# Interface variants of a minibinder against a bacterial PadR domain

A surface that mixes aromatic rings with long, positively charged side chains poses two chemical problems: a binder must cover the rings, and it must leave the charges either paired or in contact with water. The site examined here, on a bacterial transcription regulator containing a PadR N-terminal domain, presented this mixture across helices and adjoining strands.

Target sequence: MKLERELLKGVAPVVVLEILSRGAMYGYELSGAIARRSGDILTLGRGTLYPLLYNLEAKGLIKGEWQDADSGRKRRYYAITGKGEEKLAAQKQQLQQLQQAVNLVFGGAQPNLAWT

Starting 64-residue minibinder: MKKLTDPEIAREMRRLARQARERLGLEPGLALQVALAAILELYPGNEEEDVEMVFWEELKAASQ

Here is the predicted structure of the unmutated complex.
Amino acid sequence: MKLERELLKGVAPVVVLEILSRGAMYGYELSGAIARRSGDILTLGRGTLYPLLYNLEAKGLIKGEWQDADSGRKRRYYAITGKGEEKLAAQKQQLQQLQQAVNLVFGGAQPNLAWT
Amino acid sequence: MKKLTDPEIAREMRRLARQARERLGLEPGLALQVALAAILELYPGNEEEDVEMVFWEELKAASQ
Repeated sequence: MKLERELLKGVAPVVVLEILSRGAMYGYELSGAIARRSGDILTLGRGTLYPLLYNLEAKGLIKGEWQDADSGRKRRYYAITGKGEEKLAAQKQQLQQLQQAVNLVFGGAQPNLAWT
Repeated sequence: MKKLTDPEIAREMRRLARQARERLGLEPGLALQVALAAILELYPGNEEEDVEMVFWEELKAASQ
């Protein structure tokens, strides 16, 4: 089951930062890594992913470098920065707070879902 | 699906960015991002790393 597009766009930056905090990788690898770790719930199309990578780099949250690949073509290899690590930690805390707030709005029924 | 050469990607990217500036009033940098997203959706036969490389080359050229 895929998430609705606007929800996906809201969490995509944090998800990309989290994946890169676990290890640098090429841009073309990121959509697959996100899909695999999320059980295919979070799927970023390449038309969404690459503008996001540019914007994260423009903000100094990640850094890309051109590297030679096995194909003889250059590929852009991305790593999270220290500023990116700080932003990731803050955004993970905000997501936890959002989850708590949503659970309160849903009332007692949500604690029962947590048991199942 | 149609696969473009690198010069063809660059030409198409510039064309789409111009349309975004003229039709939508977008700033040049945002127009180029819109063009990038469009190219990646319109040409699934092209490797994303090739399109990514062309985008960065066009961005550098536009900033000079």

All structures and binding effects described here were inferred by computation, not observed in experiments. Mutations were made only in the binder, and each variant was compared with the parent sequence, the best design at that point.

## Helix 3, the adjoining loop and the end of helix 2

E49->G removed a helix 3 glutamate that lay against target R75 and formed a salt bridge with it. The variant ranked worse, and its complex could not be modelled with confidence. Loss of the charge pair was a plausible cause in this background.

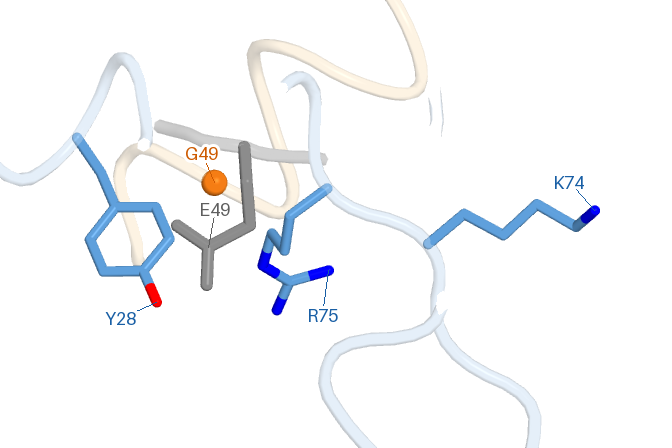
E49->G near target Y28, K74 and R75, with the old side chain in gray, the new residue in orange and target residues in blue. Here and below, any dashes link polar atoms that lie close in one sampled model; the text counts only contacts that most of the models share.

I39->H replaced a helix 2 isoleucine that only grazed target R46. It too ranked worse, with no reliable placement. So marginal a contact did not explain the result.

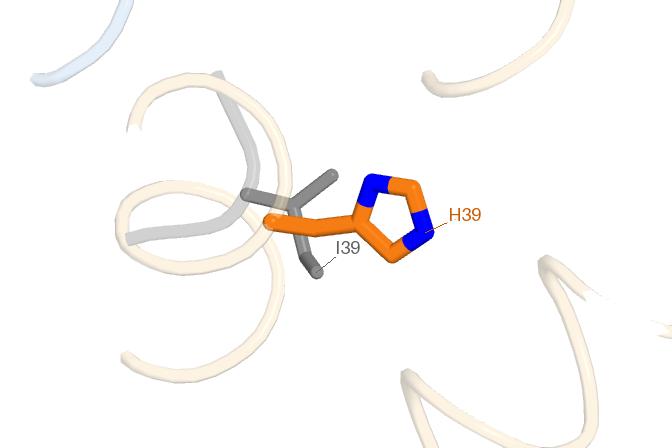
I39->H, with no target residue close enough to be drawn.

E47->K/E48->Y changed two acids: binder E47 skimmed target R46 from the loop, while binder E48 packed against target R46 and Y50 and hydrogen-bonded to the latter. The pair ranked worse and left the binding geometry uncertain. Trading two negative charges for a positive one probably suited this basic surface poorly.

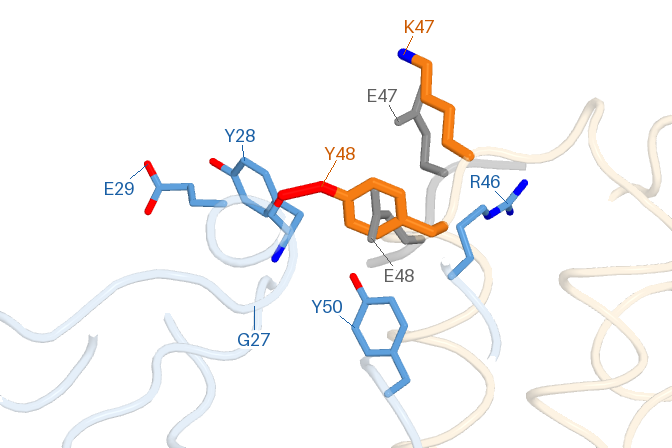
E47->K/E48->Y with target G27, Y28, E29, R46 and Y50.

## Helices 2 and 3 across the aromatic surface

In L40->Q/W56->K, the original leucine contacted target R46, G47 and Y50, with a backbone hydrogen bond to R46, and the tryptophan covered target Y54, E57, W66 and R76. The result ranked worse and gave no dependable model. Both mutations exchanged hydrophobic packing surface for polar groups, so either could have been responsible.

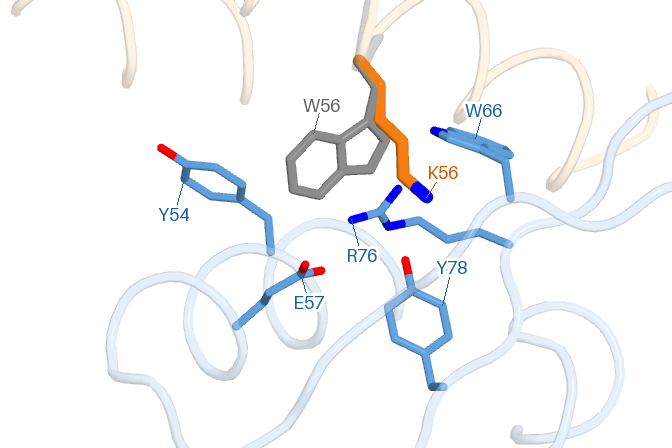
W56->K laid onto the parent's pose, with target Y54, E57, W66, R76 and Y78.

Q33->M/A37->E altered helix 2, where the glutamine touched target Y54 and hydrogen-bonded to target N55, and the alanine rested on target G47. This combination ranked worse, and its contacts could not be assigned. One possibility was that glutamate needed more room than was available so near the target backbone.

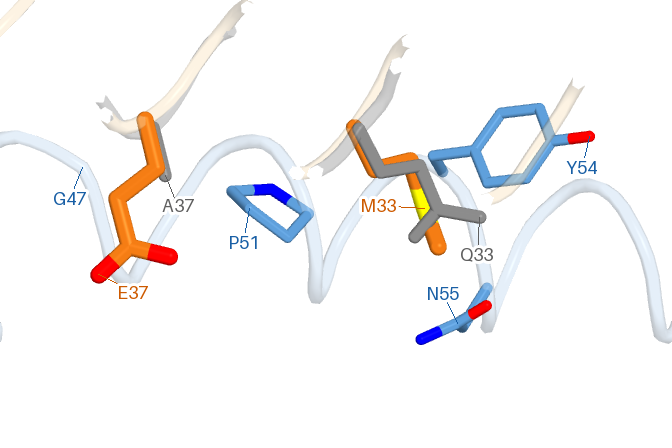
Q33->M/A37->E with target G47, P51, Y54 and N55.

A37->S/M53->I changed the same alanine together with a methionine lying on target W66. It ranked worse, again without a trustworthy complex, so the starting design remained the parent sequence. Serine may have placed a hydroxyl in a tight space, or branched isoleucine may have fitted the ring less well than flexible methionine.

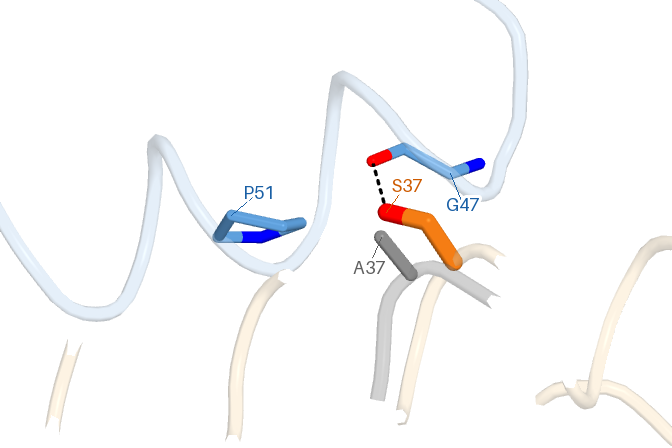
A37->S beside target G47 and P51.

Q33->G removed the side chain that had reached target Y54 and N55. This variant ranked better and became the parent sequence. The binder shifted, leaving the glycine in faint contact with target R46, G47 and P51. Binder L36 now packed against target R46, binder E48 formed a salt bridge with that arginine, and binder E47 met target R73. In exchange, binder D6 lost its salt bridge to target R73, and binder L36 and A37 lost their packing on target P51 and G47, respectively. Removing bulk probably allowed a seating worth more than the lost hydrogen bond.

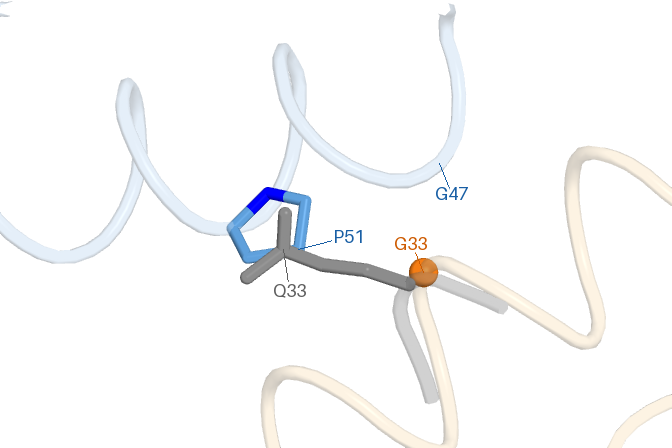
Q33->G with target G47 and P51, the old binder laid onto the new pose.

E52->K/M53->E replaced a glutamate that packed against target Y50 and hydrogen-bonded to target Y78, along with the methionine on target W66. The variant ranked far worse, and no convincing complex emerged. Lysine cannot accept that hydrogen bond and glutamate is a poor partner for an aromatic face, so both may have contributed.

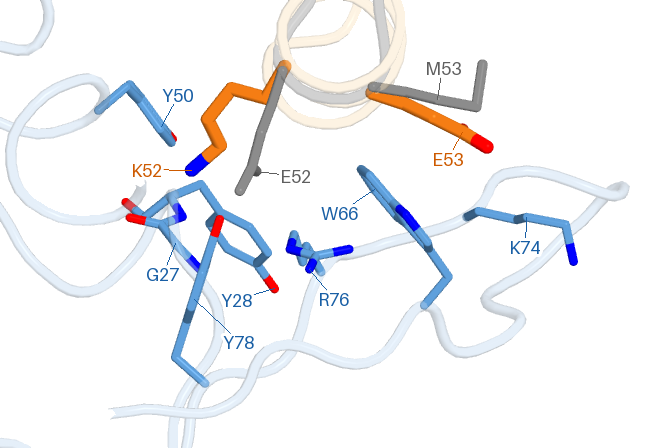
E52->K/M53->E laid onto the parent's pose, with target G27, Y28, Y50, W66, K74, R76 and Y78.

## The basic strand and the Y54 edge

E47->S/L59->F changed the loop glutamate lying against target R73 and a helix 3 leucine on target Y54. It ranked worse, with an uncertain bound arrangement. Phenylalanine may have crowded the tyrosine, or the loop may have missed its negative charge.

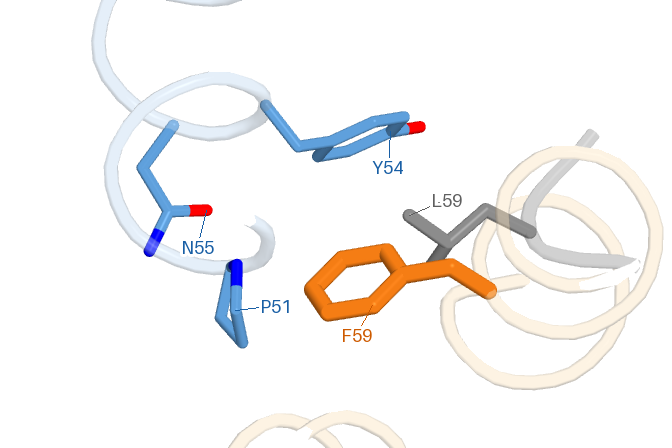
L59->F with target P51, Y54 and N55.

V34->A/E49->G shortened a helix 2 valine that brushed target G47 and removed the glutamate that now contacted target Y28, R73 and R75, salt-bridging the last. The pair ranked far better and was carried forward. Both new residues made only glancing contacts, alanine with target G47 and glycine with target K74 and R75. Binder E47 left target R73 and took over the salt bridge to R75, while binder D6 paired with R73 again. Binder L30 gained packing on target P51, and binder W56 lost contact with target L53. E49->G alone had ranked worse in the starting design, so its effect probably depended on V34->A, the shifted pose, or both.

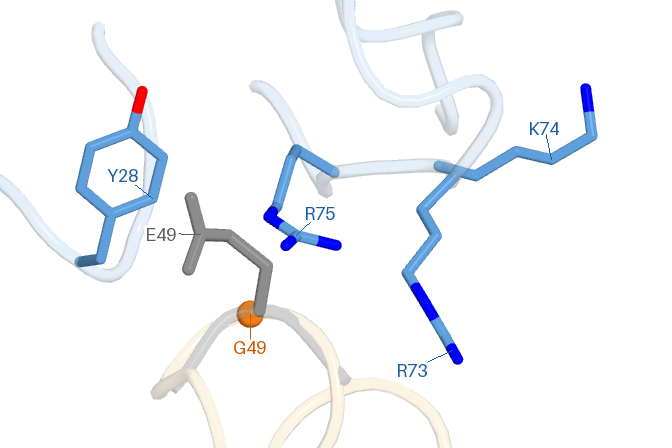
E49->G with target Y28, R73, K74 and R75.

L59->A trimmed the leucine resting on target Y54. Ranking better, it became the parent sequence. Alanine still packed against the tyrosine, although binder L30 lost its packing on target P51. A methyl group was apparently enough here and may have let helix 3 sit more comfortably.

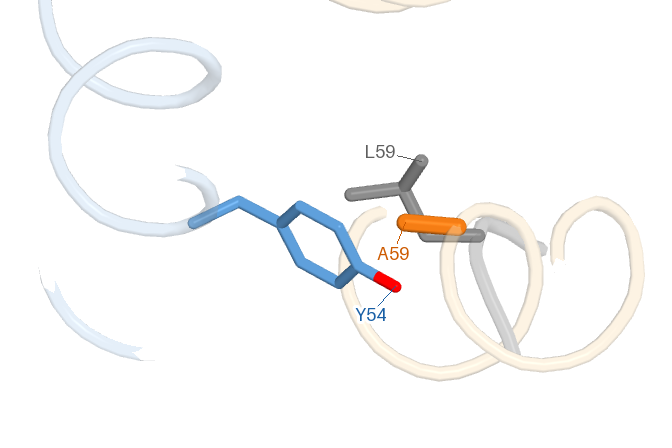
L59->A against target Y54.

## The surface around R46, G47 and P51, and its flanks

L36->R replaced a helix 2 leucine packed against target R46 and Y50. The variant ranked far worse and could not be placed reliably. The likely cause was a positive charge introduced into a hydrophobic contact beside a target arginine.

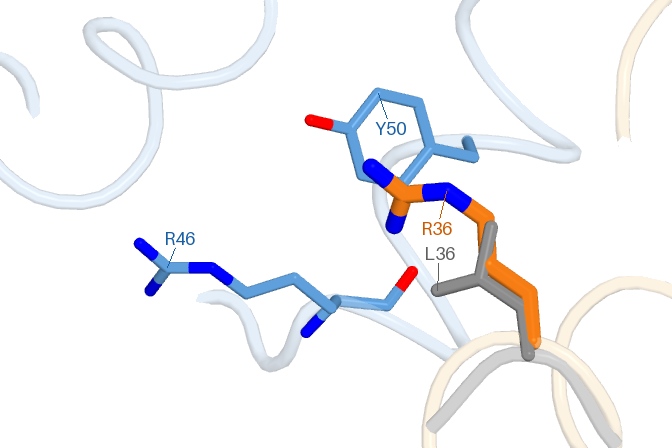
L36->R laid onto the parent's pose, with target R46 and Y50.

G33->N/M53->E changed the glycine that skirted target G47 and P51 and the methionine covering target W66. This pair also ranked far worse, with no credible bound model. Renewed bulk on helix 2 and a charge against the tryptophan were both plausible causes.

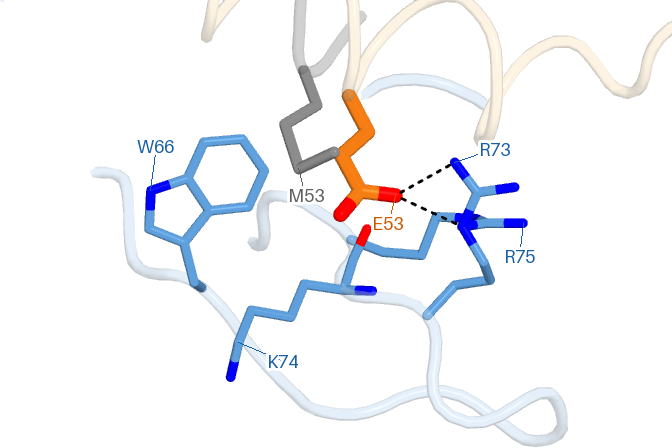
M53->E with target W66, R73, K74 and R75.

G33->N/E47->F combined the same glycine mutation with replacement of the loop glutamate salt-bridged to target R75. The outcome was a far worse rank. Asparagine packed against target P51 and phenylalanine against target R73. Binder L36 moved from target R46 to G47 and P51, binder E52 met target W66, and binder W56 lost a hydrogen bond to target Y78. The shared asparagine was suspect in both variants but was never tested alone, and the missing salt bridge could also have mattered.

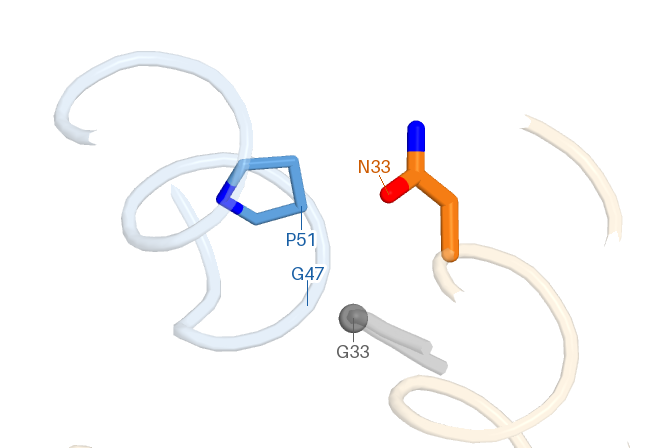
G33->N beside target G47 and P51.

G49->Q/K60->F altered two helix 3 residues at the fringe of contact, the glycine near target K74 and R75 and the lysine near target Y54. It ranked worse. Glutamine packed against target R75, phenylalanine hardly reached target Y54, and binder W56 regained target L53. Binder E47 and D50 both lost their salt bridges to target R75, suggesting that glutamine obstructed their access.

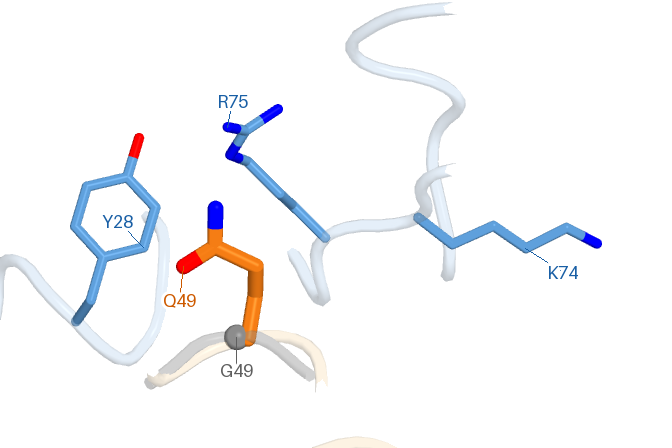
G49->Q with target Y28, K74 and R75.

D6->L/A37->T replaced the helix 1 aspartate paired with target R73 and the alanine now lightly touching target G47. The combination ranked far worse. Leucine found no stable contact, while threonine hydrogen-bonded to the backbone of target G47. Binder E47 gained a salt bridge to target R73 and binder E52 met target W66, but binder D50 lost its bridges to target R73 and R75, and binder W56 its packing on target Y78. Disruption of the charge network may have outweighed the gains.

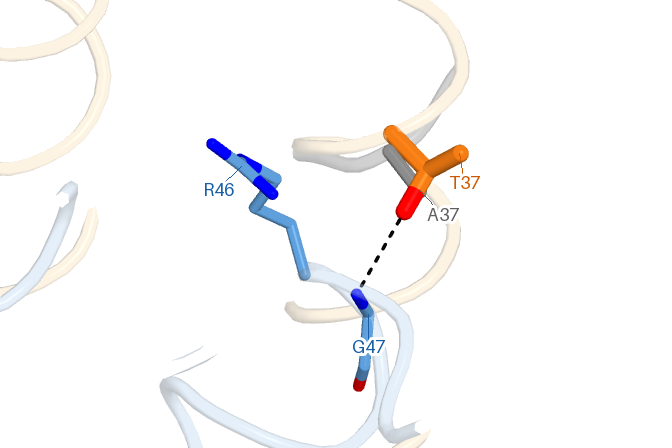
A37->T beside target R46 and G47.

G29->I/L30->P changed two helix 2 residues that only just reached target P51. The variant ranked better and was retained. Isoleucine packed against target P51 and Y54, proline stayed at the margin of P51, and binder F55 gained contact with target Y54. Added hydrophobic coverage was a likely reason, although proline may also have stiffened the start of the helix.

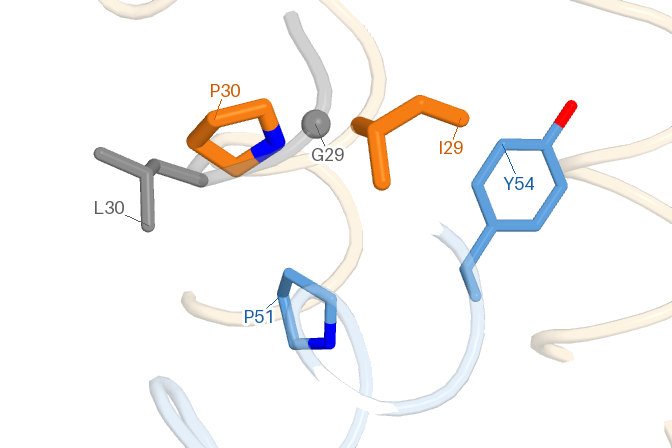
G29->I/L30->P with target P51 and Y54.

## The interface as a whole

The best design carried G29->I/L30->P/Q33->G/V34->A/E49->G/L59->A. It ranked far better than the start, and its interface was predicted with confidence.

Final sequence: MKKLTDPEIAREMRRLARQARERLGLEPIPALGAALAAILELYPGNEEGDVEMVFWEEAKAASQ

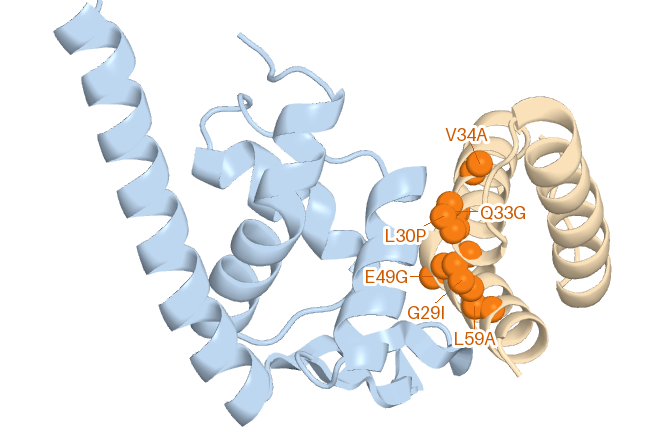
The final complex, with the target in pale blue, the binder in pale orange and side chains that differ from the start as orange spheres.

The predictions favored hydrophobic coverage of the target's rings. Binder I29, F55 and A59 gathered around target Y54, binder L36 and L40 lay along target R46, and binder M53 and W56 covered target W66, with W56 extending to Y54 and Y78. They also favored acids facing the arginines: binder D6, E47 and D50 at target R73 and R75, and binder E48 at target R46. Binder E48, E52 and S63 added hydrogen bonds to target Y50, Y78 and Y54, respectively.

Small residues were preferred where the helices approached the target, most clearly glycine at binder position 33 and alanine at 59. Support for alanine at 34 and 37 came only from paired mutations, and glycine at 49 depended on context. The predictions disfavored arginine at 36 and histidine at 39. With less certainty about individual positions, they also argued against polar replacements at 40, 53 and 56, renewed bulk at 33, and loss of the acids at 6, 47, 48 and 52.